Target, a eukaryotic diphthine synthase: MNAVGACGVQLYNFGQTVSIVFFTDSWRPDSFYDKIQENRCIGLHTLCLLDIKVKEQSLENMARGRKIYEPPRYMTVNQAASQLLEVEDRRQAQAYTRDTLAVGIARVGADDQVIRVGTLEQLQHVDFGAPLHSLVLLGSRLHFLEFDILRENAVDLGRLNQILARDFPESTT

Starting design, a 73-residue minibinder: GLSPEERERKMREIEEFLTALFRRRGGRPNLANFIARRKEAKMRFPELDFSDPEFQRWLNRLFARLYRRFRRR

Modelled complex:
């Protein structure tokens, strides 16, 4: 039986990968927005690589040439979700919404991995623990087997099922 | 733990392993494979520290490259 293979070629593509960077007061780049819109317009998922800052120096140590570095900073799923929603509030082109399903991921493969499925709104508030975090924005091309993965990892199964029934009617049959 | 040279060798081995999986039809990019392939990698390379953020970053970048490489066109 090879039905999954045939369906998979048509339904399972990820689009281009994006990077979500730490916003500052003066630097809030949003080129990821257009790329996400391109992916989602054709139903593709988006893998979001979350920002990491390593080998940062304090202003004093940099000015004095000291090779003393600040601790690494790792963007969380919560920060990424908040920044994505901030950009949609500004751009208002519906590349995604507060209700868009996403998968928050931490430490996949480790014994203490966390995988949680919810809306972008919900993922702003889910604790994923220690780094490293990743985020997948779901497109419209879901394989029927993926619905089970989503339900098994739902932040709120009731809400997930409402969204699936609304946006993926085949998931309830 | 692993020496730096041993770790780098194992990382190349993971890349070869995952590339072979993506080349097979059942390894094509999808959400289920995104999750399962990392678990399979952990089972095949248990000596690597999957809780290490630098390794996880490298692995994420590898998946991004494989997704681009094996995307349908």

The site combines hydrophobic strand residues of the target (Leu47, Leu49, Val103, Ile105, Ile115 and Val136) with loops around Tyr12 to Thr17, Arg107 to Ala110, and Pro131 and Leu132. The binder covers it with its second and third helices and neighbouring loops. All structures and effects on binding described here are computed, and none has been tested experimentally.

## Step 1: Arg57Ala

Arg57Ala is predicted to make the binder bind the target much better. In helix 3, the arginine lies against target Ile52, whereas the alanine meets Leu132 instead. Both partners are hydrophobic, so a small, helix-favouring side chain plausibly suits this spot better than a long, charged one. The variant becomes the parent sequence, on which further edits are made.

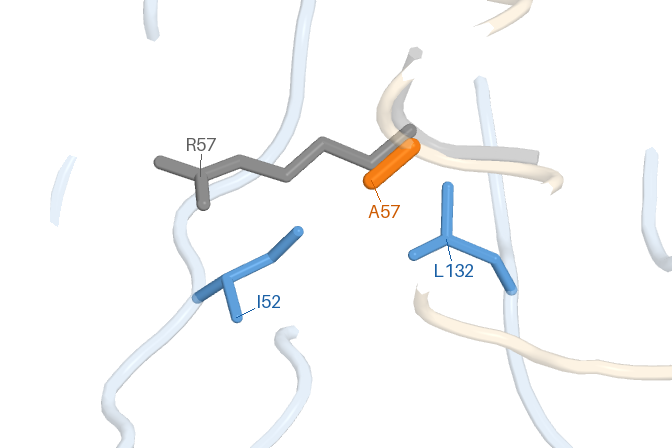
Arg57Ala beside target Ile52 and Leu132, with the old side chain in gray, the new one in orange and target residues in blue. The close-ups each come from a single predicted structure, whose polar contacts are dashed; the text counts only contacts that most of the models share.

## Step 2: Gln56Asn

Under the Gln56Asn variant, the modelled interaction is strongly disfavoured. The glutamine, in helix 3, rests against target Arg107 and Leu132 and hydrogen-bonds to the backbone of Val108. Asparagine, one methylene shorter, keeps the bond and Leu132 but loses Arg107. Elsewhere, binder Leu31 gains target Ile149, while binder Tyr67 loses target Phe14. The hydrogen bond alone is evidently not enough, and reach probably matters too. Gln56 stays.

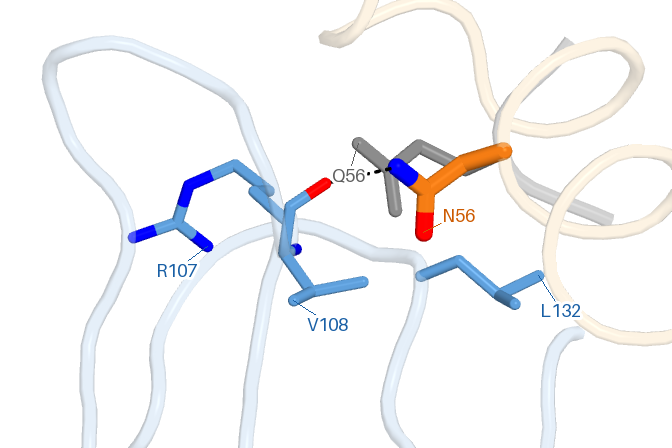
Gln56Asn with target Arg107, Val108 and Leu132.

## Step 3: Lys42Leu

If we introduce Lys42Leu, we expect much looser binding. The lysine, in helix 2, only grazes target Gly109, and with leucine the binder has no reliably modelled position on the target. A branched side chain may crowd this loop where a flexible lysine can bend away, although there are no dependable new contacts to show it. The edit is discarded.

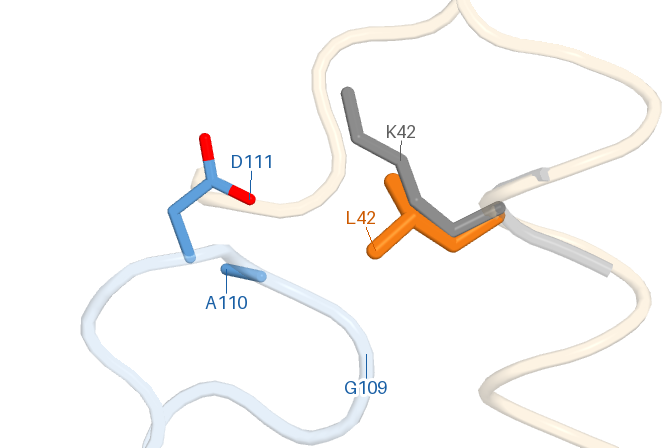
Lys42Leu near target Gly109, Ala110 and Asp111.

## Step 4: Lys42Ala

Once Lys42Ala is introduced, the binder is predicted to bind more tightly. The lysine's glancing touch on target Gly109 gives way to close contact by the alanine. Glycine has no side chain, so a methyl group probably lets helix 2 settle near the loop's backbone. Ala42 joins Ala57 in the parent sequence.

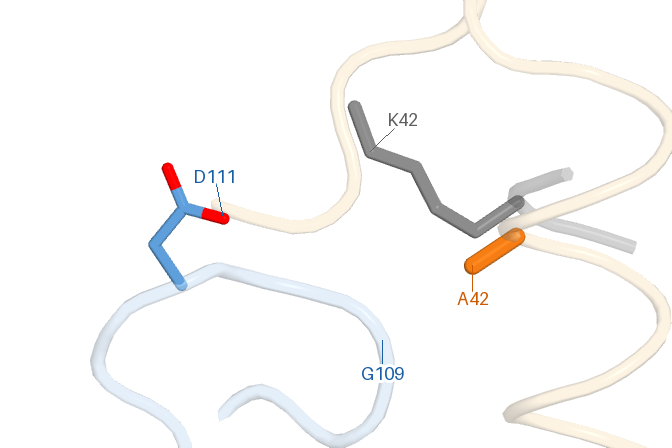
Lys42Ala near target Gly109 and Asp111.

## Step 5: Phe50Tyr

If the binder is edited by Phe50Tyr, it is expected to bind far less strongly. The phenylalanine, in the loop between helices 2 and 3, lies over target Gly109 and Ala110. With tyrosine, the complex can no longer be modelled with confidence. The only addition is a hydroxyl, which may lack room or a hydrogen-bonding partner there. Phe50 is retained.

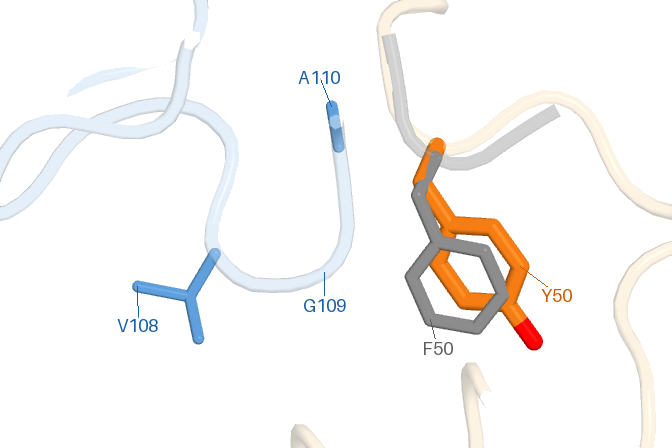
Phe50Tyr, with the variant laid onto the parent's pose, beside target Val108, Gly109 and Ala110.

## Step 6: Arg71Tyr

Arg71Tyr makes the binder bind worse in the prediction. The arginine, in the C-terminal tail, touches target Gly15, while the tyrosine finds no lasting partner. The binder also shifts, parting its Ala64 from target Thr17 and its Tyr67 from target Phe14. The cost may lie in this loosening of the end of helix 3. The parent sequence is unchanged.

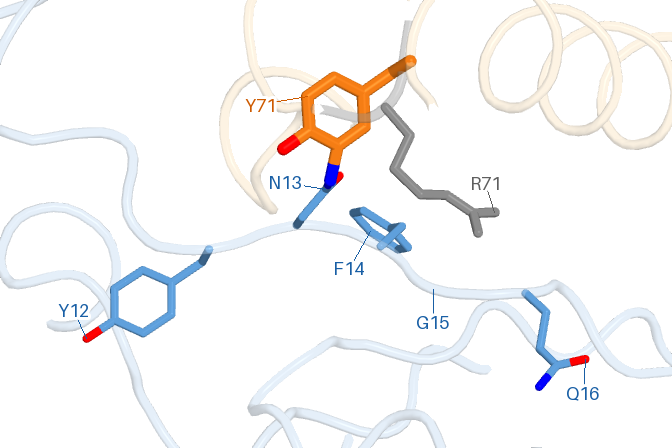
Arg71Tyr beside the target loop from Tyr12 to Gln16.

## Step 7: Arg25Lys

Under the Arg25Lys variant, the computed interaction is essentially unaffected. Neither side chain makes a persistent target contact from this loop position, and the positive charge is conserved. Binder Arg71 loses target Gly15 without evident cost, which suggests that this contact contributes little by itself. The edit is not carried forward.

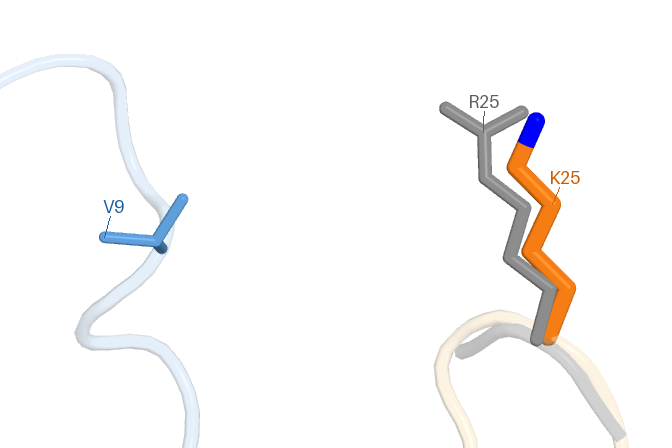
Arg25Lys with target Val9.

## Step 8: Arg71Ala

If we introduce Arg71Ala, the prediction is looser binding. The arginine's contact with target Gly15 is replaced by a faint one between the alanine and target Tyr12. Binder Tyr67 again comes away from target Phe14, as in step 6, so the penalty may arise indirectly, through that aromatic pair. Arg71 stays.

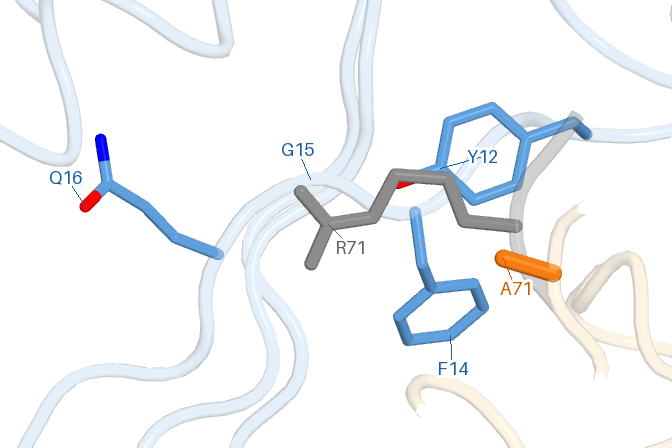
Arg71Ala with target Tyr12, Phe14, Gly15 and Gln16.

## Step 9: Phe50Arg

Once Phe50Arg is introduced, the modelled binder binds much more loosely. Arginine keeps neither of the phenylalanine's contacts with target Gly109 and Ala110, and makes no stable new ones. The binder shifts, with its Phe34 and Tyr67 leaving target Phe14 and its Ala64 leaving target Thr17. Together with step 5, this suggests that a wholly nonpolar ring here helps seat the entire binder. The edit is dropped.

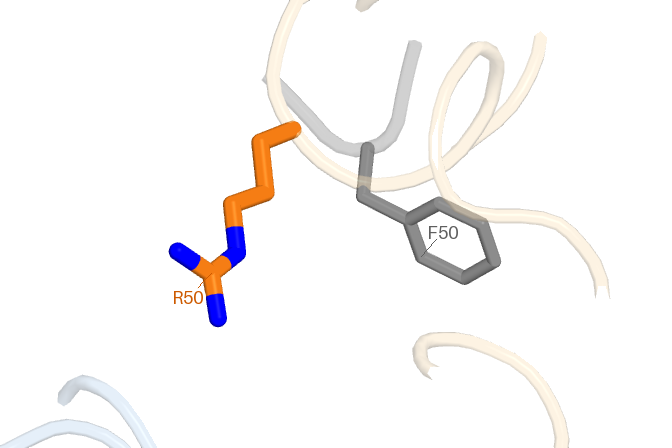
Phe50Arg, with the old binder laid onto the new pose and no target residue near enough to be drawn.

## Step 10: Tyr67Phe

If the binder is edited by Tyr67Phe, it is predicted to bind more strongly. In the parent sequence this helix 3 tyrosine contacts target Phe14 but no longer Leu47, which it reaches in the starting design. Phenylalanine contacts both. Removing the hydroxyl probably lets the ring sit more comfortably in this hydrophobic patch. The parent sequence now carries Ala42, Ala57 and Phe67.

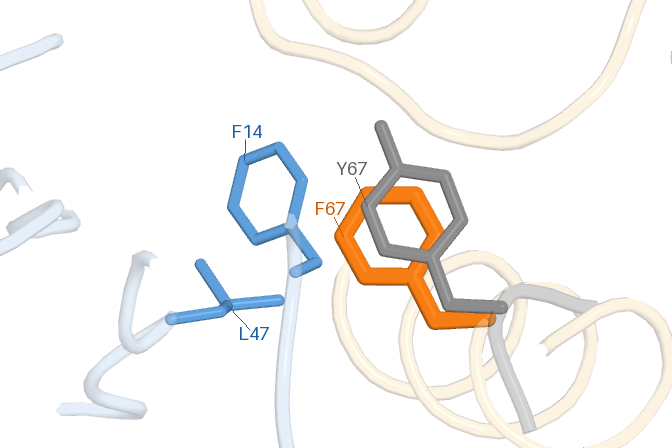
Tyr67Phe against target Phe14 and Leu47.

## Step 11: Gln56Leu

Gln56Leu is expected to make the binder bind much worse. The glutamine contacts target Arg107 and Leu132 and bonds to the Val108 backbone, whereas the leucine variant yields no trustworthy arrangement of the complex. Leucine cannot form that hydrogen bond, and asparagine, which can, is shorter than glutamine. The position therefore seems to need both the amide and the length. Gln56 is kept.

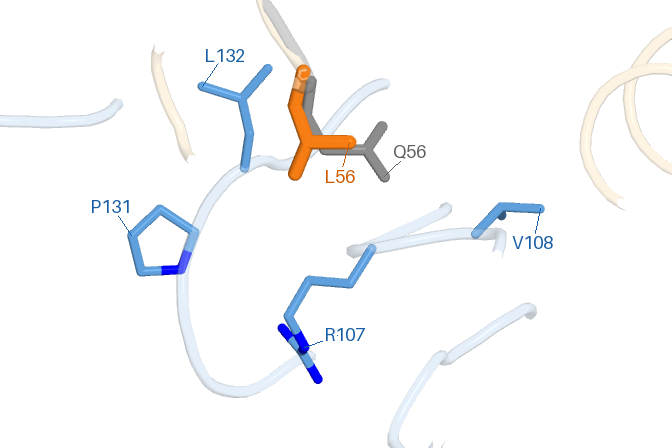
Gln56Leu, with the variant laid onto the parent's pose, among target Arg107, Val108, Pro131 and Leu132.

## Step 12: Phe34Glu

Under the Phe34Glu variant, the predicted interaction is heavily disfavoured. The phenylalanine projects from helix 2 onto target Leu47, Ile105 and Val136. With glutamate the binder docks differently, and the new side chain lies by target Tyr12 and Phe14. Burying a carboxylate among aliphatic side chains is costly, which likely explains why the original arrangement is abandoned. Phe34 remains.

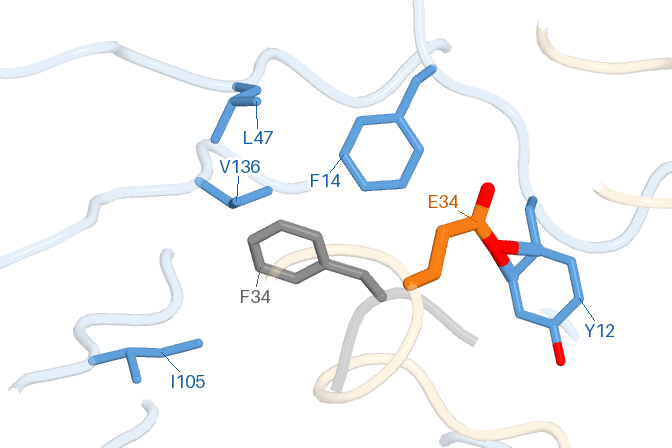
Phe34Glu with target Tyr12, Phe14, Leu47, Ile105 and Val136.

## Step 13: Ala42Gln

If we introduce Ala42Gln, we expect far looser binding. The alanine sits against target Gly109, but the glutamine has no consistent target contact and the binder takes up another orientation. As with leucine, space is probably short. Length cannot be the whole explanation, since the original lysine is accommodated, perhaps because its slim chain turns aside more easily. Ala42 is retained.

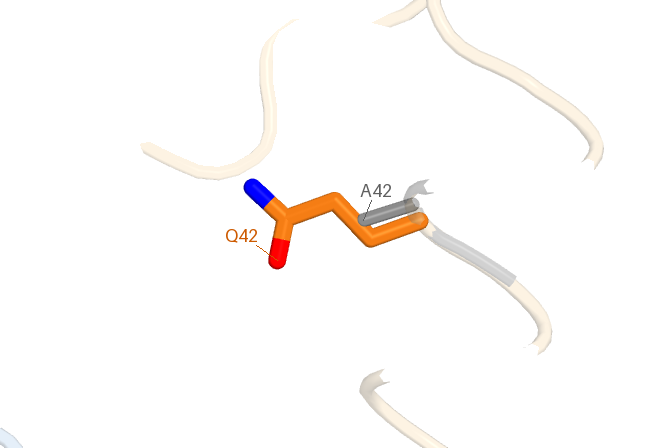
Ala42Gln, with the old binder laid onto the new pose and no target residue within drawing range.

## Step 14: Arg72Ala

Once Arg72Ala is introduced, the binder is predicted to bind much as before. Arginine and alanine alike only brush target Tyr12 from this tail position, so the long, charged side chain appears to add little to the interface. The parent sequence keeps Arg72.

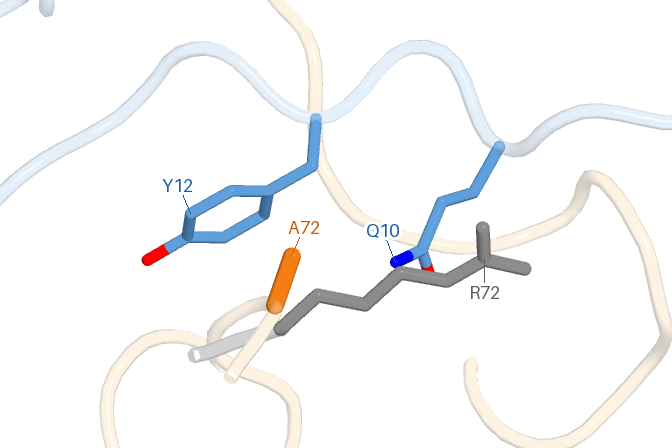
Arg72Ala near target Gln10 and Tyr12.

## Step 15: Arg71Ala

If the current parent sequence is edited by Arg71Ala, it is expected to bind about as strongly. The arginine now contacts target Tyr12 as well as Gly15, and the alanine keeps Tyr12. The same edit is unfavourable in step 8, whose parent differs only in having Tyr67. This time the ring at position 67 stays on target Phe14, suggesting that phenylalanine depends less on support from the tail. The edit is not adopted.

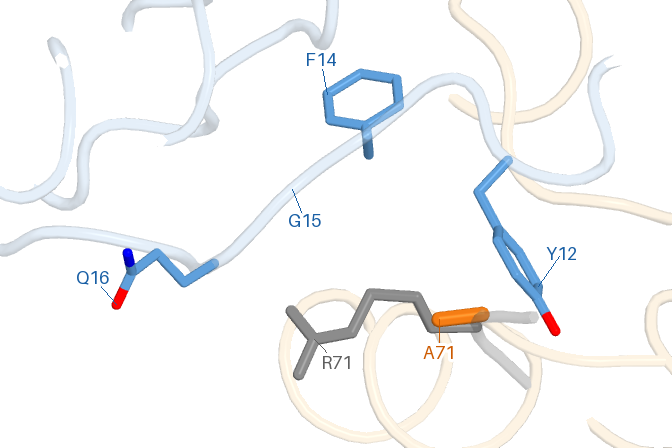
Arg71Ala in the Phe67 background, with target Tyr12, Phe14, Gly15 and Gln16.

## Step 16: Ala57Asp

Ala57Asp makes the binder bind much worse in the prediction. The alanine rests on target Leu132, while the aspartate variant cannot be placed on the target with any certainty. Aspartate would hold its charge close to this hydrophobic surface, with less freedom to escape than the original arginine, and it is also a poor helix former. Either effect could contribute. Ala57 stays.

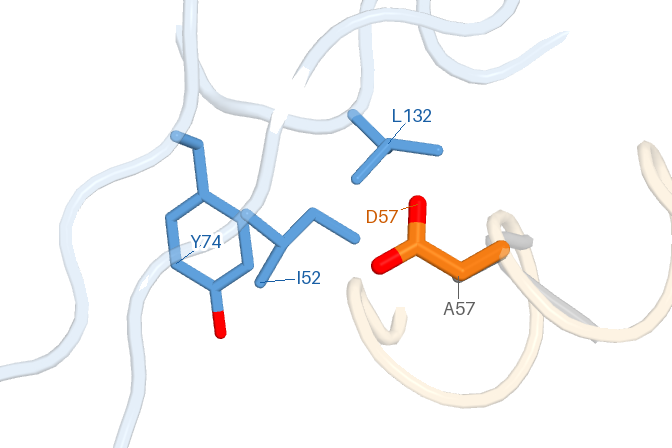
Ala57Asp, with the variant laid onto the parent's pose, near target Ile52, Tyr74 and Leu132.

## Step 17: Pro53Arg

Under the Pro53Arg variant, the computed interaction is strongly disfavoured. The proline, at the start of helix 3, nestles against target Tyr74, Pro131 and Leu132. With arginine, no dependable binding geometry emerges. A compact, rigid ring probably both fits this nonpolar corner and helps start the helix, roles that a long, charged chain would fill poorly. The edit is discarded.

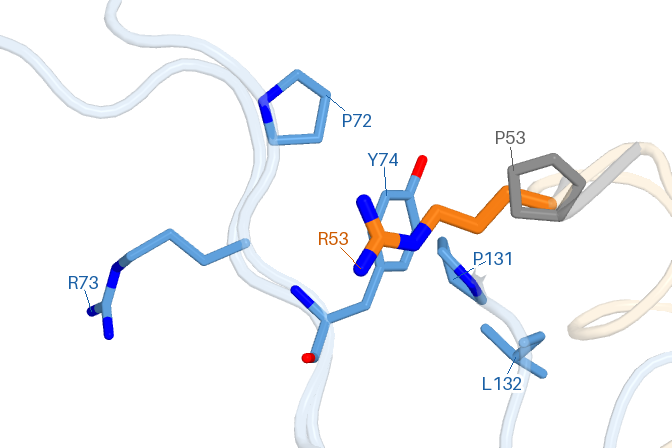
Pro53Arg, with the variant laid onto the parent's pose, near target Tyr74, Pro131 and Leu132.

## Step 18: Arg71Asn

If we introduce Arg71Asn, predicted binding holds roughly steady. Asparagine keeps the arginine's contact with target Tyr12 and trades Gly15 for a hydrogen bond to the Phe14 backbone. Binder Arg28 also gains target Tyr12. These additions bring no clear benefit, perhaps because a hydrogen bond at the edge of the interface competes with water. The parent sequence is unchanged.

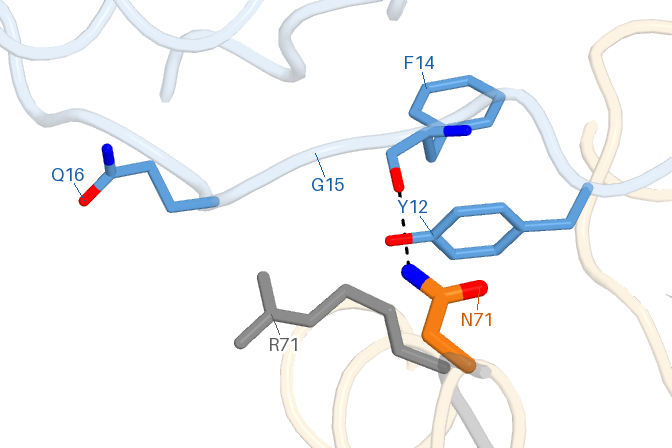
Arg71Asn with target Tyr12, Phe14, Gly15 and Gln16.

## The resulting design

The best design overall carries Lys42Ala, Arg57Ala and Tyr67Phe: GLSPEERERKMREIEEFLTALFRRRGGRPNLANFIARRKEAAMRFPELDFSDPEFQAWLNRLFARLFRRFRRR

Its interface is modelled with confidence, and it is predicted to bind much better than the starting design.

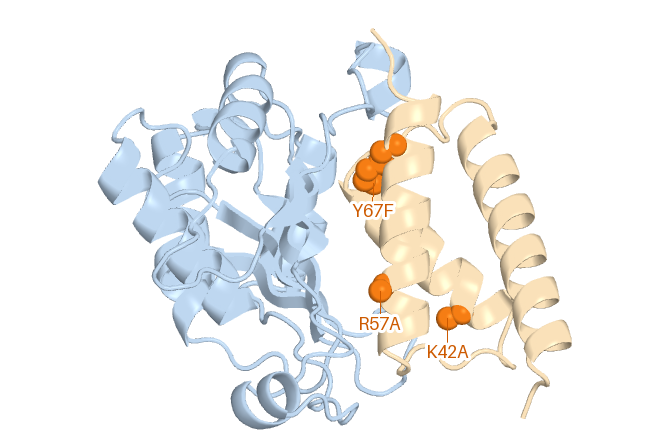
The whole final complex, with the target in pale blue, the binder in pale orange and the side chains that differ from the start as orange spheres.

## What the target wants from a binder

The predictions favour nonpolar rings at binder Phe34, over target Leu47, Ile105 and Val136; at Phe50, over Gly109 and Ala110; and at Phe67, against Phe14 and Leu47. They favour compact side chains where the helices approach target loops: Ala42 at Gly109, Ala57 at Leu132, and Pro53 against Tyr74, Pro131 and Leu132. At position 56 they favour glutamine, which both reaches target Arg107 and hydrogen-bonds to the Val108 backbone.

Other binder residues complete the modelled interface, though no step tests them. Leu31 meets target Val103 and Glu146, Ile35 meets Ile115, Arg38 meets Val108, and Ala64 meets Thr17. Asn60 lies on Leu49 and hydrogen-bonds to Ser134, and Pro29 makes a backbone hydrogen bond with Asn13.

The predictions argue against charge at binder positions 34, 50, 53 and 57, a ring hydroxyl at 50 or 67, leucine or glutamine at 42, and asparagine or leucine at 56. The edits tried at peripheral positions 25, 71 and 72 offer no predicted gain, and changes at 71 appear tolerable only while the ring at 67 stays against target Phe14.